The target is a transcriptional regulator from Pseudoxanthomonas with an XRE-family helix-turn-helix domain. The site addressed here is a hydrophobic patch formed by helices and adjoining loops, with charged residues at its edges, and the binder is a helical miniprotein of 88 residues.

Target sequence: MKLTSRIRIARQNAGLSQQELSERIGVTRGAVANWESDSEVTPTVEHMIRLAILTGVSFEWLATGRGAGNDDQESPHLVAAPEEFARDSDERSLLQLFREAPKQQRPLILDVVEVHARKRRA

Starting binder sequence: MSEERRYLERESDRFTRRIRRGAKSEEDRERAPRILRALRSGAVDGDDEQMARAEAAVDREAAASEDAEFREVTRAFMAILKYVHKRR

Backbone model:
């Protein structure tokens, strides 16, 4: 996977437009567009670190394409937010089961989790 | 910003573990603590000259490794610490 693709993935997963990302980094929208294209323009290391901070992705993954941890999976979800990884055994089980679920079922699983997380009056 | 600082601390911890666990050869397992010591001395307590010396030492150790992944991880960590140093 190319650096340009990793930049686009990081931006999109953070829910940022090219304009919004450019404003937060302090560059033009055109510069962000060039970073995401097959141009010869690449961000400076400082800009890449700021991009990683703003989007929450691992800097190792952004810079090298590696860092998907064990299992050598390079899913944007797995590297985008290390703090989203489990903090205890229950969370580890939940994440593992969610990843094993068919993609069609994942929205239903999230609906159930959301219902219980929203504390309902008994 | 405290969110930026938390990110950089988390990434530094991640890179430290990556260098230790990424050392596959006996030579790289011996290099890892030397690399980490140089990075810490330059990043935590060093002025600009000490950071430059730390970077040179890290570059020499990384260049000696035959493991491209180990070299790339090491250089990425150096970049993070230089970023942190510049903003002190």
């Amino acid at each position: 996977m190319k650096l340009t693709s990793r930049i686009r993935i990081a931006r999109q997963n953070a829910g940022l437009s090219q304009q919004e990302l450019s404003e937060r980094i302090g560059v033009t929208r055109g510069a962000v567009a060039n970073w995401e294209s097959d141009s010869e323009v690449t961000p400076t290391v400082e800009h890449m670190i700021r991009l990683a901070i703003l989007t929450g992705v691992s800097f190792e993954w952004l810079a090298t394409g590696r860092g998907a941890g064990n299992d050598d999976q390079e899913s944007p979800h797995l590297v985008a937010a290390p703090e989203e990884f489990a903090r205890d055994s229950d969370e580890r089980s939940l994440l593992q089961l969610f990843r094993e679920a068919p993609k069609q079922q994942r929205p239903l699983i999230l609906d159930v989790v959301e219902v219980h997380a929203r504390k309902r009056r008994a | 910003m405290s969110e930026e600082r938390r990110y950089l601390e988390r990434e530094s911890d991640r890179f430290t573990r990556r260098i230790r666990r990424g050392a596959k050869s006996e030579e790289d397992r011996e290099r890892a603590p030397r690399i980490l010591r140089a990075l810490r001395s330059g990043a935590v307590d060093g002025d600009d000259e000490q950071m430059a010396r730390a970077e040179a030492a890290v570059d020499r150790e990384a260049a000696a490794s035959e493991d491209a992944e180990f070299r790339e991880v090491t250089r990425a960590f150096m970049a993070i610490l230089k970023y942190v140093h510049k903003r002190r």

All structures and outcomes below are computed, so they describe how good an interface is predicted to be, without support from experiment.

The patch comprises target Ile49, Ala52, Ile53 and Phe59, flanked by Glu46 and Arg50 on one side and Glu60 and Arg66 on the other. From binder helix 1, Tyr7 rests on target Ala52, Ile53 and Gly56 and hydrogen-bonds to the backbone of Val57 and Phe59. From helix 4, Ala76, Ile80 and Tyr83 line the patch, while Glu72 and Lys86 form salt bridges with target Arg66 and Glu46, respectively. This design is the initial reference, the best design so far, from which each mutant is made and against which it is judged.

The first mutant combines E4M and E72R, and predicted affinity decreases sharply. In the reference, binder Glu4 lies against target Ile53 and binder Glu72 pairs with target Arg66. The mutant cannot be placed reliably on the target. Replacing a salt bridge with two facing positive charges is a plausible cause, although E4M may also contribute.

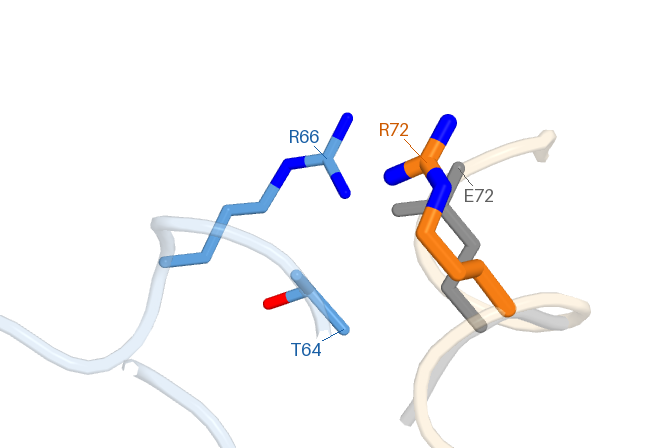
E72R near target Thr64 and Arg66, with the mutant laid onto the reference pose; the old side chain is gray, the new one orange and the target residues blue. Throughout, dashed lines are the polar contacts of just the one model drawn; some don't hold up in repeat predictions, and the text doesn't count them.

A76M, in helix 4, is expected to enhance affinity greatly. Alanine reaches only target Phe59, whereas methionine extends across Phe59, Glu60 and Thr64, suggesting that its long, flexible side chain fills space that a methyl group leaves empty. The binder shifts, so that its Glu3 meets target Ile53 while its Leu8 and Phe15 lose their packing. This mutant becomes the reference.

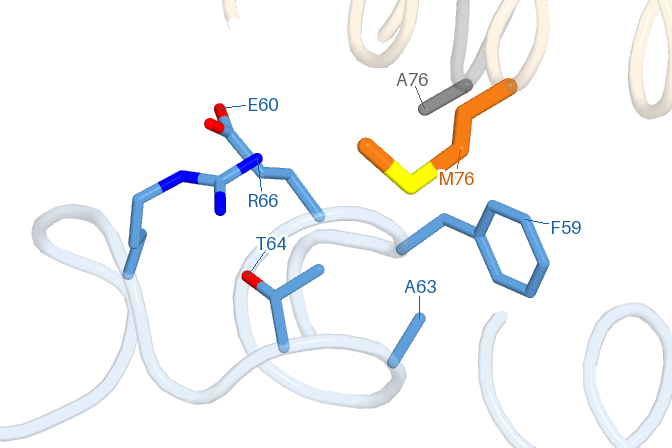
A76M among target Phe59, Glu60, Ala63, Thr64 and Arg66.

With E11Q and E69Y together, predicted affinity decreases steeply. Binder Glu11 only grazes target residues 57 to 59 in the reference, and Gln11 hydrogen-bonds to target Asp71 in a shifted pose. Binder Glu69 rests against target Arg66, a contact that Tyr69 largely gives up. Either substitution could be responsible.

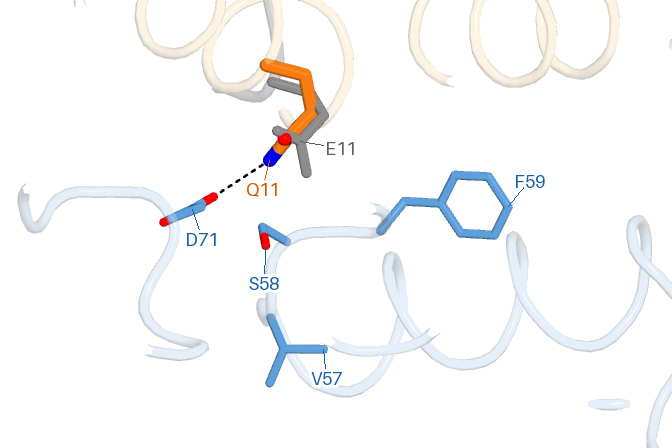
E11Q near target Val57, Ser58, Phe59 and Asp71, with the old binder laid onto the new pose.

Pairing R6N with E11M is expected to reduce affinity substantially. Binder position 6 has no stable target contact in either form. Met11 lies against target Ser58, Phe59 and Asp71, but the binder moves, separating its Met76 from target Thr64 and loosening its Arg14 from target Ser58. The new packing may come at the expense of the fit elsewhere.

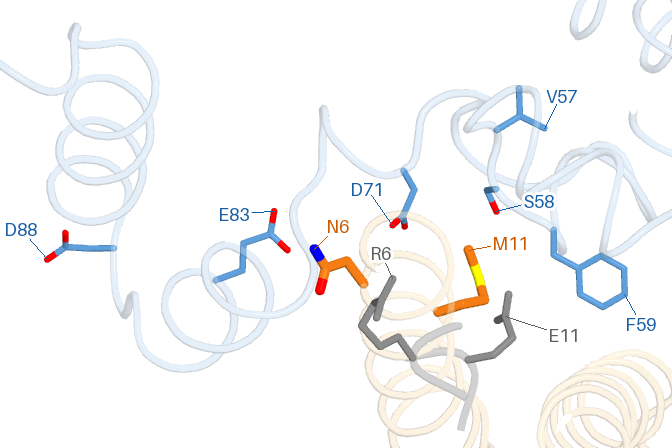
E11M and R6N, with target Val57, Ser58, Phe59, Asp71, Glu83 and Asp88.

For E4F with R14K, predicted affinity decreases markedly. Binder Glu4 pairs with target Arg50 and touches Ile53 in the reference, and binder Arg14 hydrogen-bonds to target Ser58. Phenylalanine cannot keep the salt bridge, and lysine has fewer hydrogen-bonding options than arginine, but the mutant yields no dependable pose in which to examine either explanation.

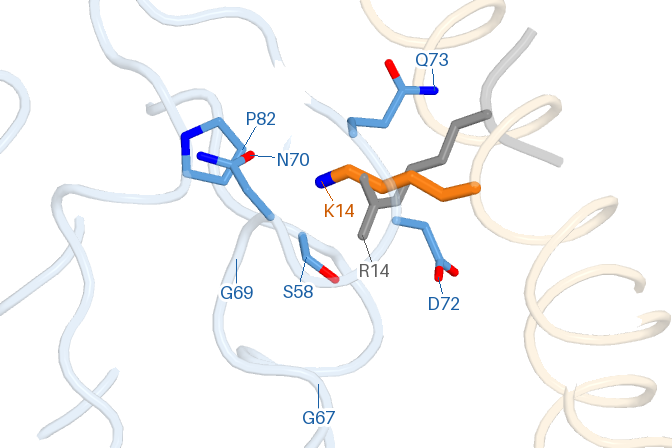
R14K, with target Ser58, Gly67, Asn70 and nearby residues.

A mutant carrying R14L and Y83H is expected to reduce affinity. Leu14 cannot make the side-chain hydrogen bond to target Ser58 and has no lasting contact. His83 hydrogen-bonds to target Glu46 and touches Ile49 and Arg50, but lacks the tyrosine's contact with Ile53. These losses appear to outweigh the gains, which include a bond from binder Arg10 to the backbone of target Gly56.

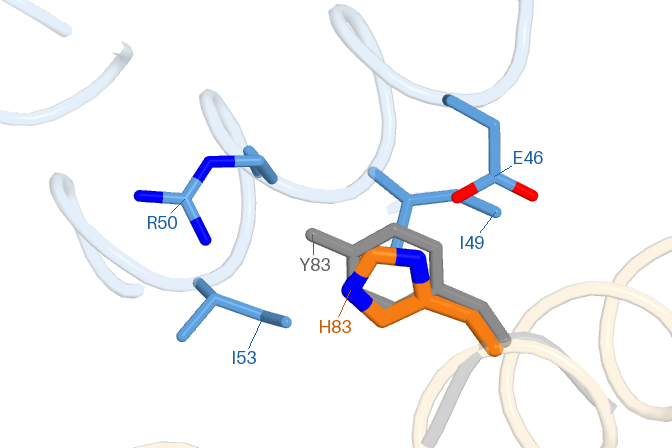
Y83H beside target Glu46, Ile49, Arg50 and Ile53, with the old binder laid onto the new pose.

When R14Y accompanies I80A, predicted affinity decreases strongly. Tyr14 stays against target Ser58 and hydrogen-bonds to Glu60. Ala80, however, loses the isoleucine's contact with target Phe59 and only brushes Ile49, and in the altered pose binder Tyr7 loses its bond to the backbone of target Val57. A gap over the hydrophobic patch is a possible cause, though this mutant does not separate the substitutions.

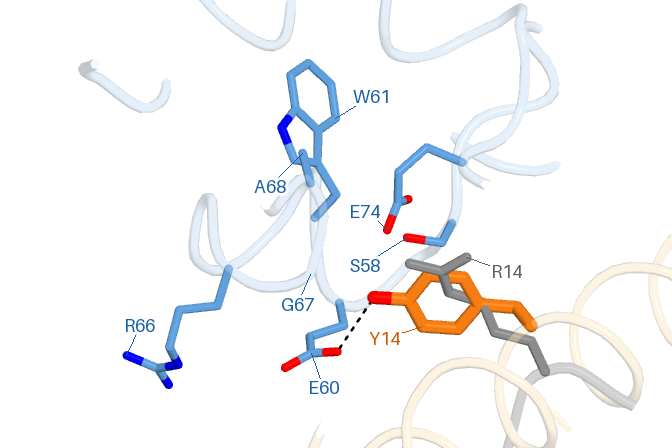
R14Y near target Ser58, Glu60, Trp61 and Arg66.

E69Y alone brings a large decrease in predicted affinity. Binder Glu69 sits close to the like-charged target Glu60 while leaning on Arg66. Tyrosine turns that apparent repulsion into a hydrogen bond but leaves Arg66. The glutamate's charge may be useful here, since target Arg66 also lies near the positive binder Arg18.

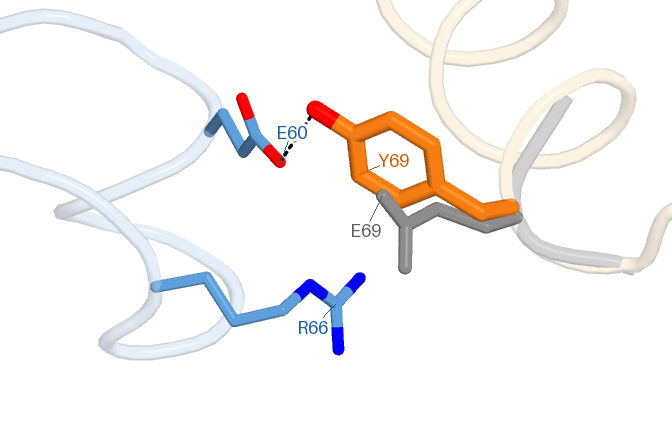
E69Y beside target Glu60 and Arg66, with the old binder laid onto the new pose.

Y83D is expected to reduce affinity. The binder's tyrosine spans target Glu46, Ile49 and Ile53, whereas aspartate keeps only the packing against Ile49 and brings a negative charge close to Glu46. Binder Glu3 and Glu4 also slip off target Ile53. Poorer coverage of the patch would account for both this result and that of the His83 mutant.

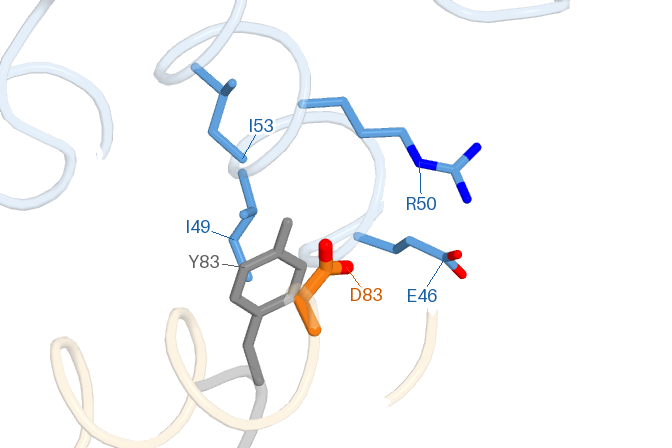
Y83D beside target Glu46, Ile49, Arg50 and Ile53.

With R14V and R18N, predicted affinity decreases sharply. The substitutions remove the binder arginines that hydrogen-bond to target Ser58 and form a salt bridge with Glu60. No reliable pose emerges, so it remains an inference that the shorter side chains leave this end of helix 1 unanchored.

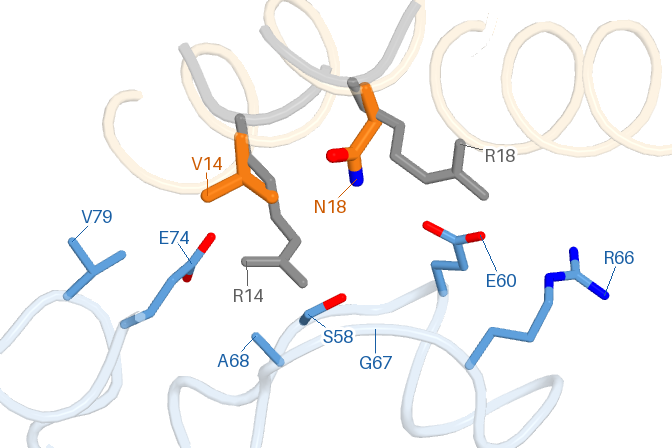
R14V and R18N near target Ser58, Glu60 and Arg66, with the mutant laid onto the reference pose.

M76Y leaves predicted affinity essentially unchanged. Like methionine, tyrosine reaches target Phe59 and Thr64, and it touches Ala63 in place of Glu60. The position therefore seems to accept bulky side chains of different shapes. The reference keeps Met76.

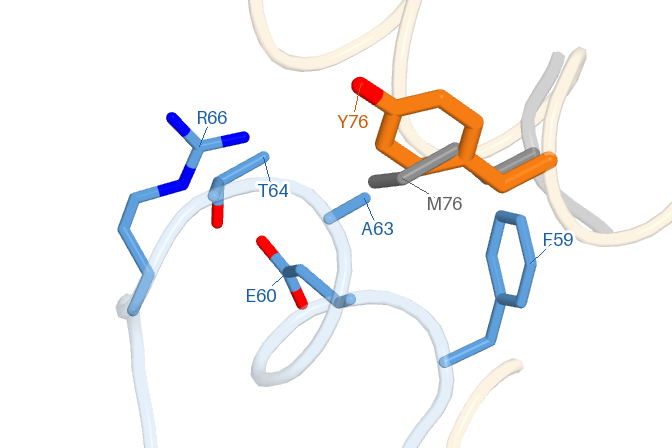
M76Y among target Phe59, Glu60, Ala63, Thr64 and Arg66.

The charge reversal E69R is expected to reduce affinity. Binder Arg69 still lies against target Arg66, but the like-charge pairing with target Glu60 is exchanged for one with Arg66 itself. Taken with E69Y, this suggests that complementing Arg66 matters more than avoiding Glu60.

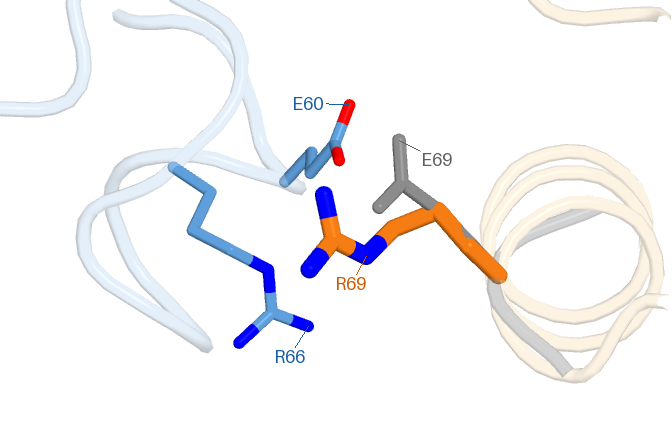
E69R beside target Glu60 and Arg66, with the old binder laid onto the new pose.

Combining E3V with I80L has no appreciable effect on predicted affinity. Val3 loses the glutamate's contact with target Ile53, and Leu80 leaves target Phe59 and merely skims Ile49. The shifted binder may compensate, as its Phe15 settles on target Phe59 and Glu60 and its Glu72 on target Thr64. Neither substitution is retained.

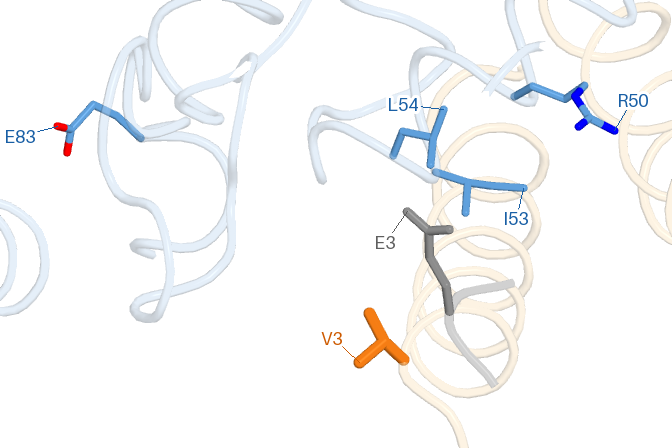
E3V near target Arg50, Ile53, Leu54 and Glu83.

With R14Y and R87H, predicted affinity increases. Where binder Arg14 bonds to target Ser58, Tyr14 lies against target Glu60 and hydrogen-bonds to it. Binder position 87 has no persistent contact before or after, so the tyrosine is the likelier contributor, although it is not tested alone. The result also points to I80A as the liability in the earlier pairing. This mutant becomes the reference, carrying both substitutions along with A76M.

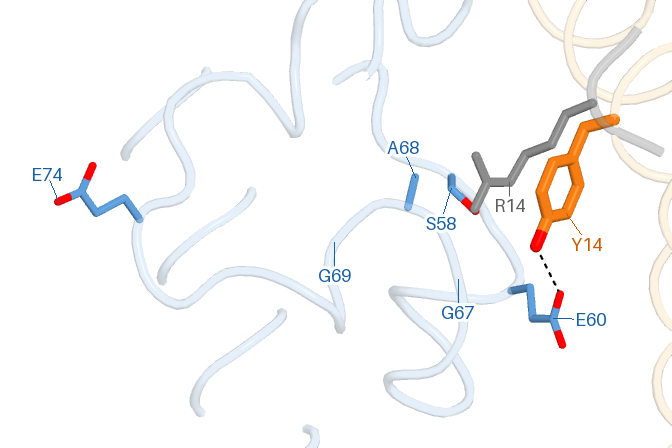
R14Y near target Ser58, Glu60, Gly67 and Ala68.

On this background, E11Q with E69Y is expected to reduce affinity. Binder Gln11 preserves the glutamate's hydrogen bond to the backbone of target Phe59, while Tyr69 bonds to target Glu60 and stays against Arg66. The contacts alone do not explain the decrease.

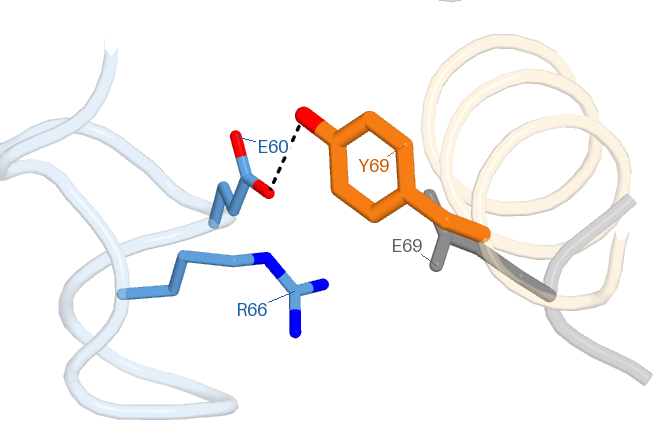
E69Y in the double mutant, beside target Glu60 and Arg66.

When E69Y is made by itself in the same reference, predicted affinity decreases. Tyr69 again bonds to target Glu60 and touches Arg66, while binder Ile80 loses contact with target Ile49. Because packing against Arg66 survives here, the missing negative charge is the more consistent explanation across the substitutions at this position.

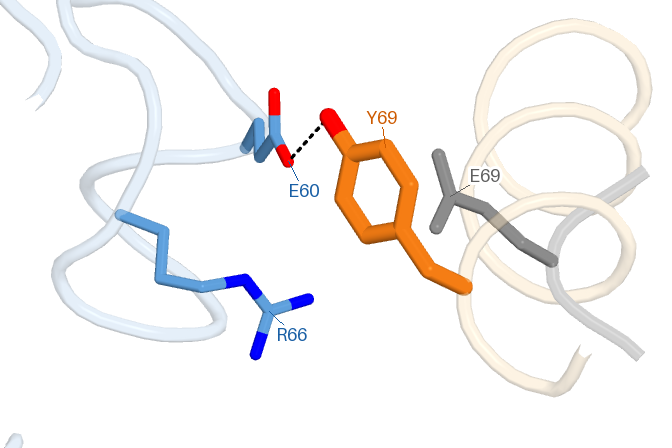
E69Y as a single substitution, beside target Glu60 and Arg66.

E11Q alone leaves predicted affinity about the same, and the reference stands. Glutamine keeps the hydrogen bond to the backbone of target Phe59, so a charge appears unnecessary at binder position 11. This supports E69Y as the main source of the loss when the two are combined.

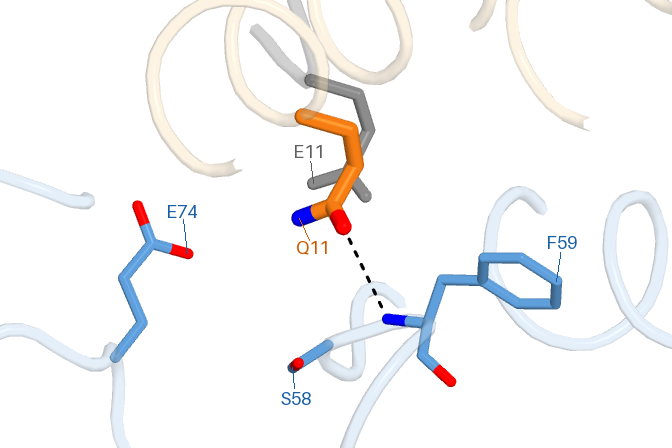
E11Q near target Ser58, Phe59 and Glu74.

The best design overall carries R14Y, A76M and R87H. Its interface is modelled with confidence, and its predicted affinity is far above that of the starting design.

Final binder sequence: MSEERRYLERESDYFTRRIRRGAKSEEDRERAPRILRALRSGAVDGDDEQMARAEAAVDREAAASEDAEFREVTRMFMAILKYVHKHR

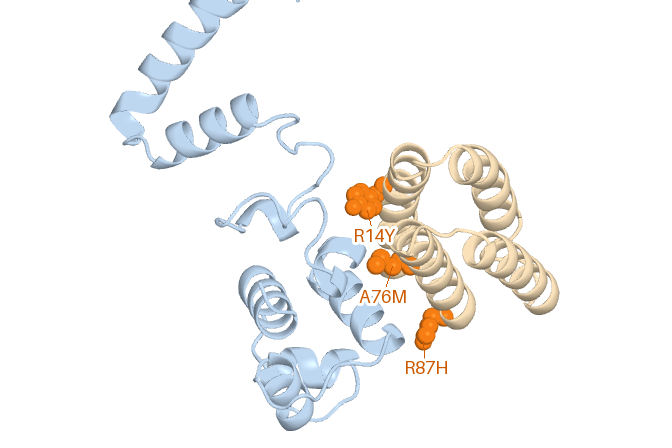
The final complex, with the target in pale blue, the binder in pale orange and the side chains of R14Y, A76M and R87H as orange spheres.

The predictions favor a binder that covers the target's hydrophobic patch with large side chains: Tyr7 and Tyr83 over the Ile49 to Ile53 stretch of the target, isoleucine or possibly leucine at binder position 80, and, most clearly, methionine or tyrosine at position 76 against target Phe59. Around this core they favor polar binder residues, namely glutamate or glutamine at 11 for the target backbone, probably tyrosine at 14 for target Glu60, and glutamate at 69 beside target Arg66. Binder Glu4, Arg18, Glu72 and Lys86 supply salt bridges to target Arg50, Glu60, Arg66 and Glu46, respectively, although none is tested individually. The predictions disfavor tyrosine or arginine at binder position 69 and aspartate at 83. On the weaker evidence of paired substitutions, they also argue against alanine at 80, histidine at 83, methionine at 11, aliphatic residues at 14 and removal of the peripheral salt bridges.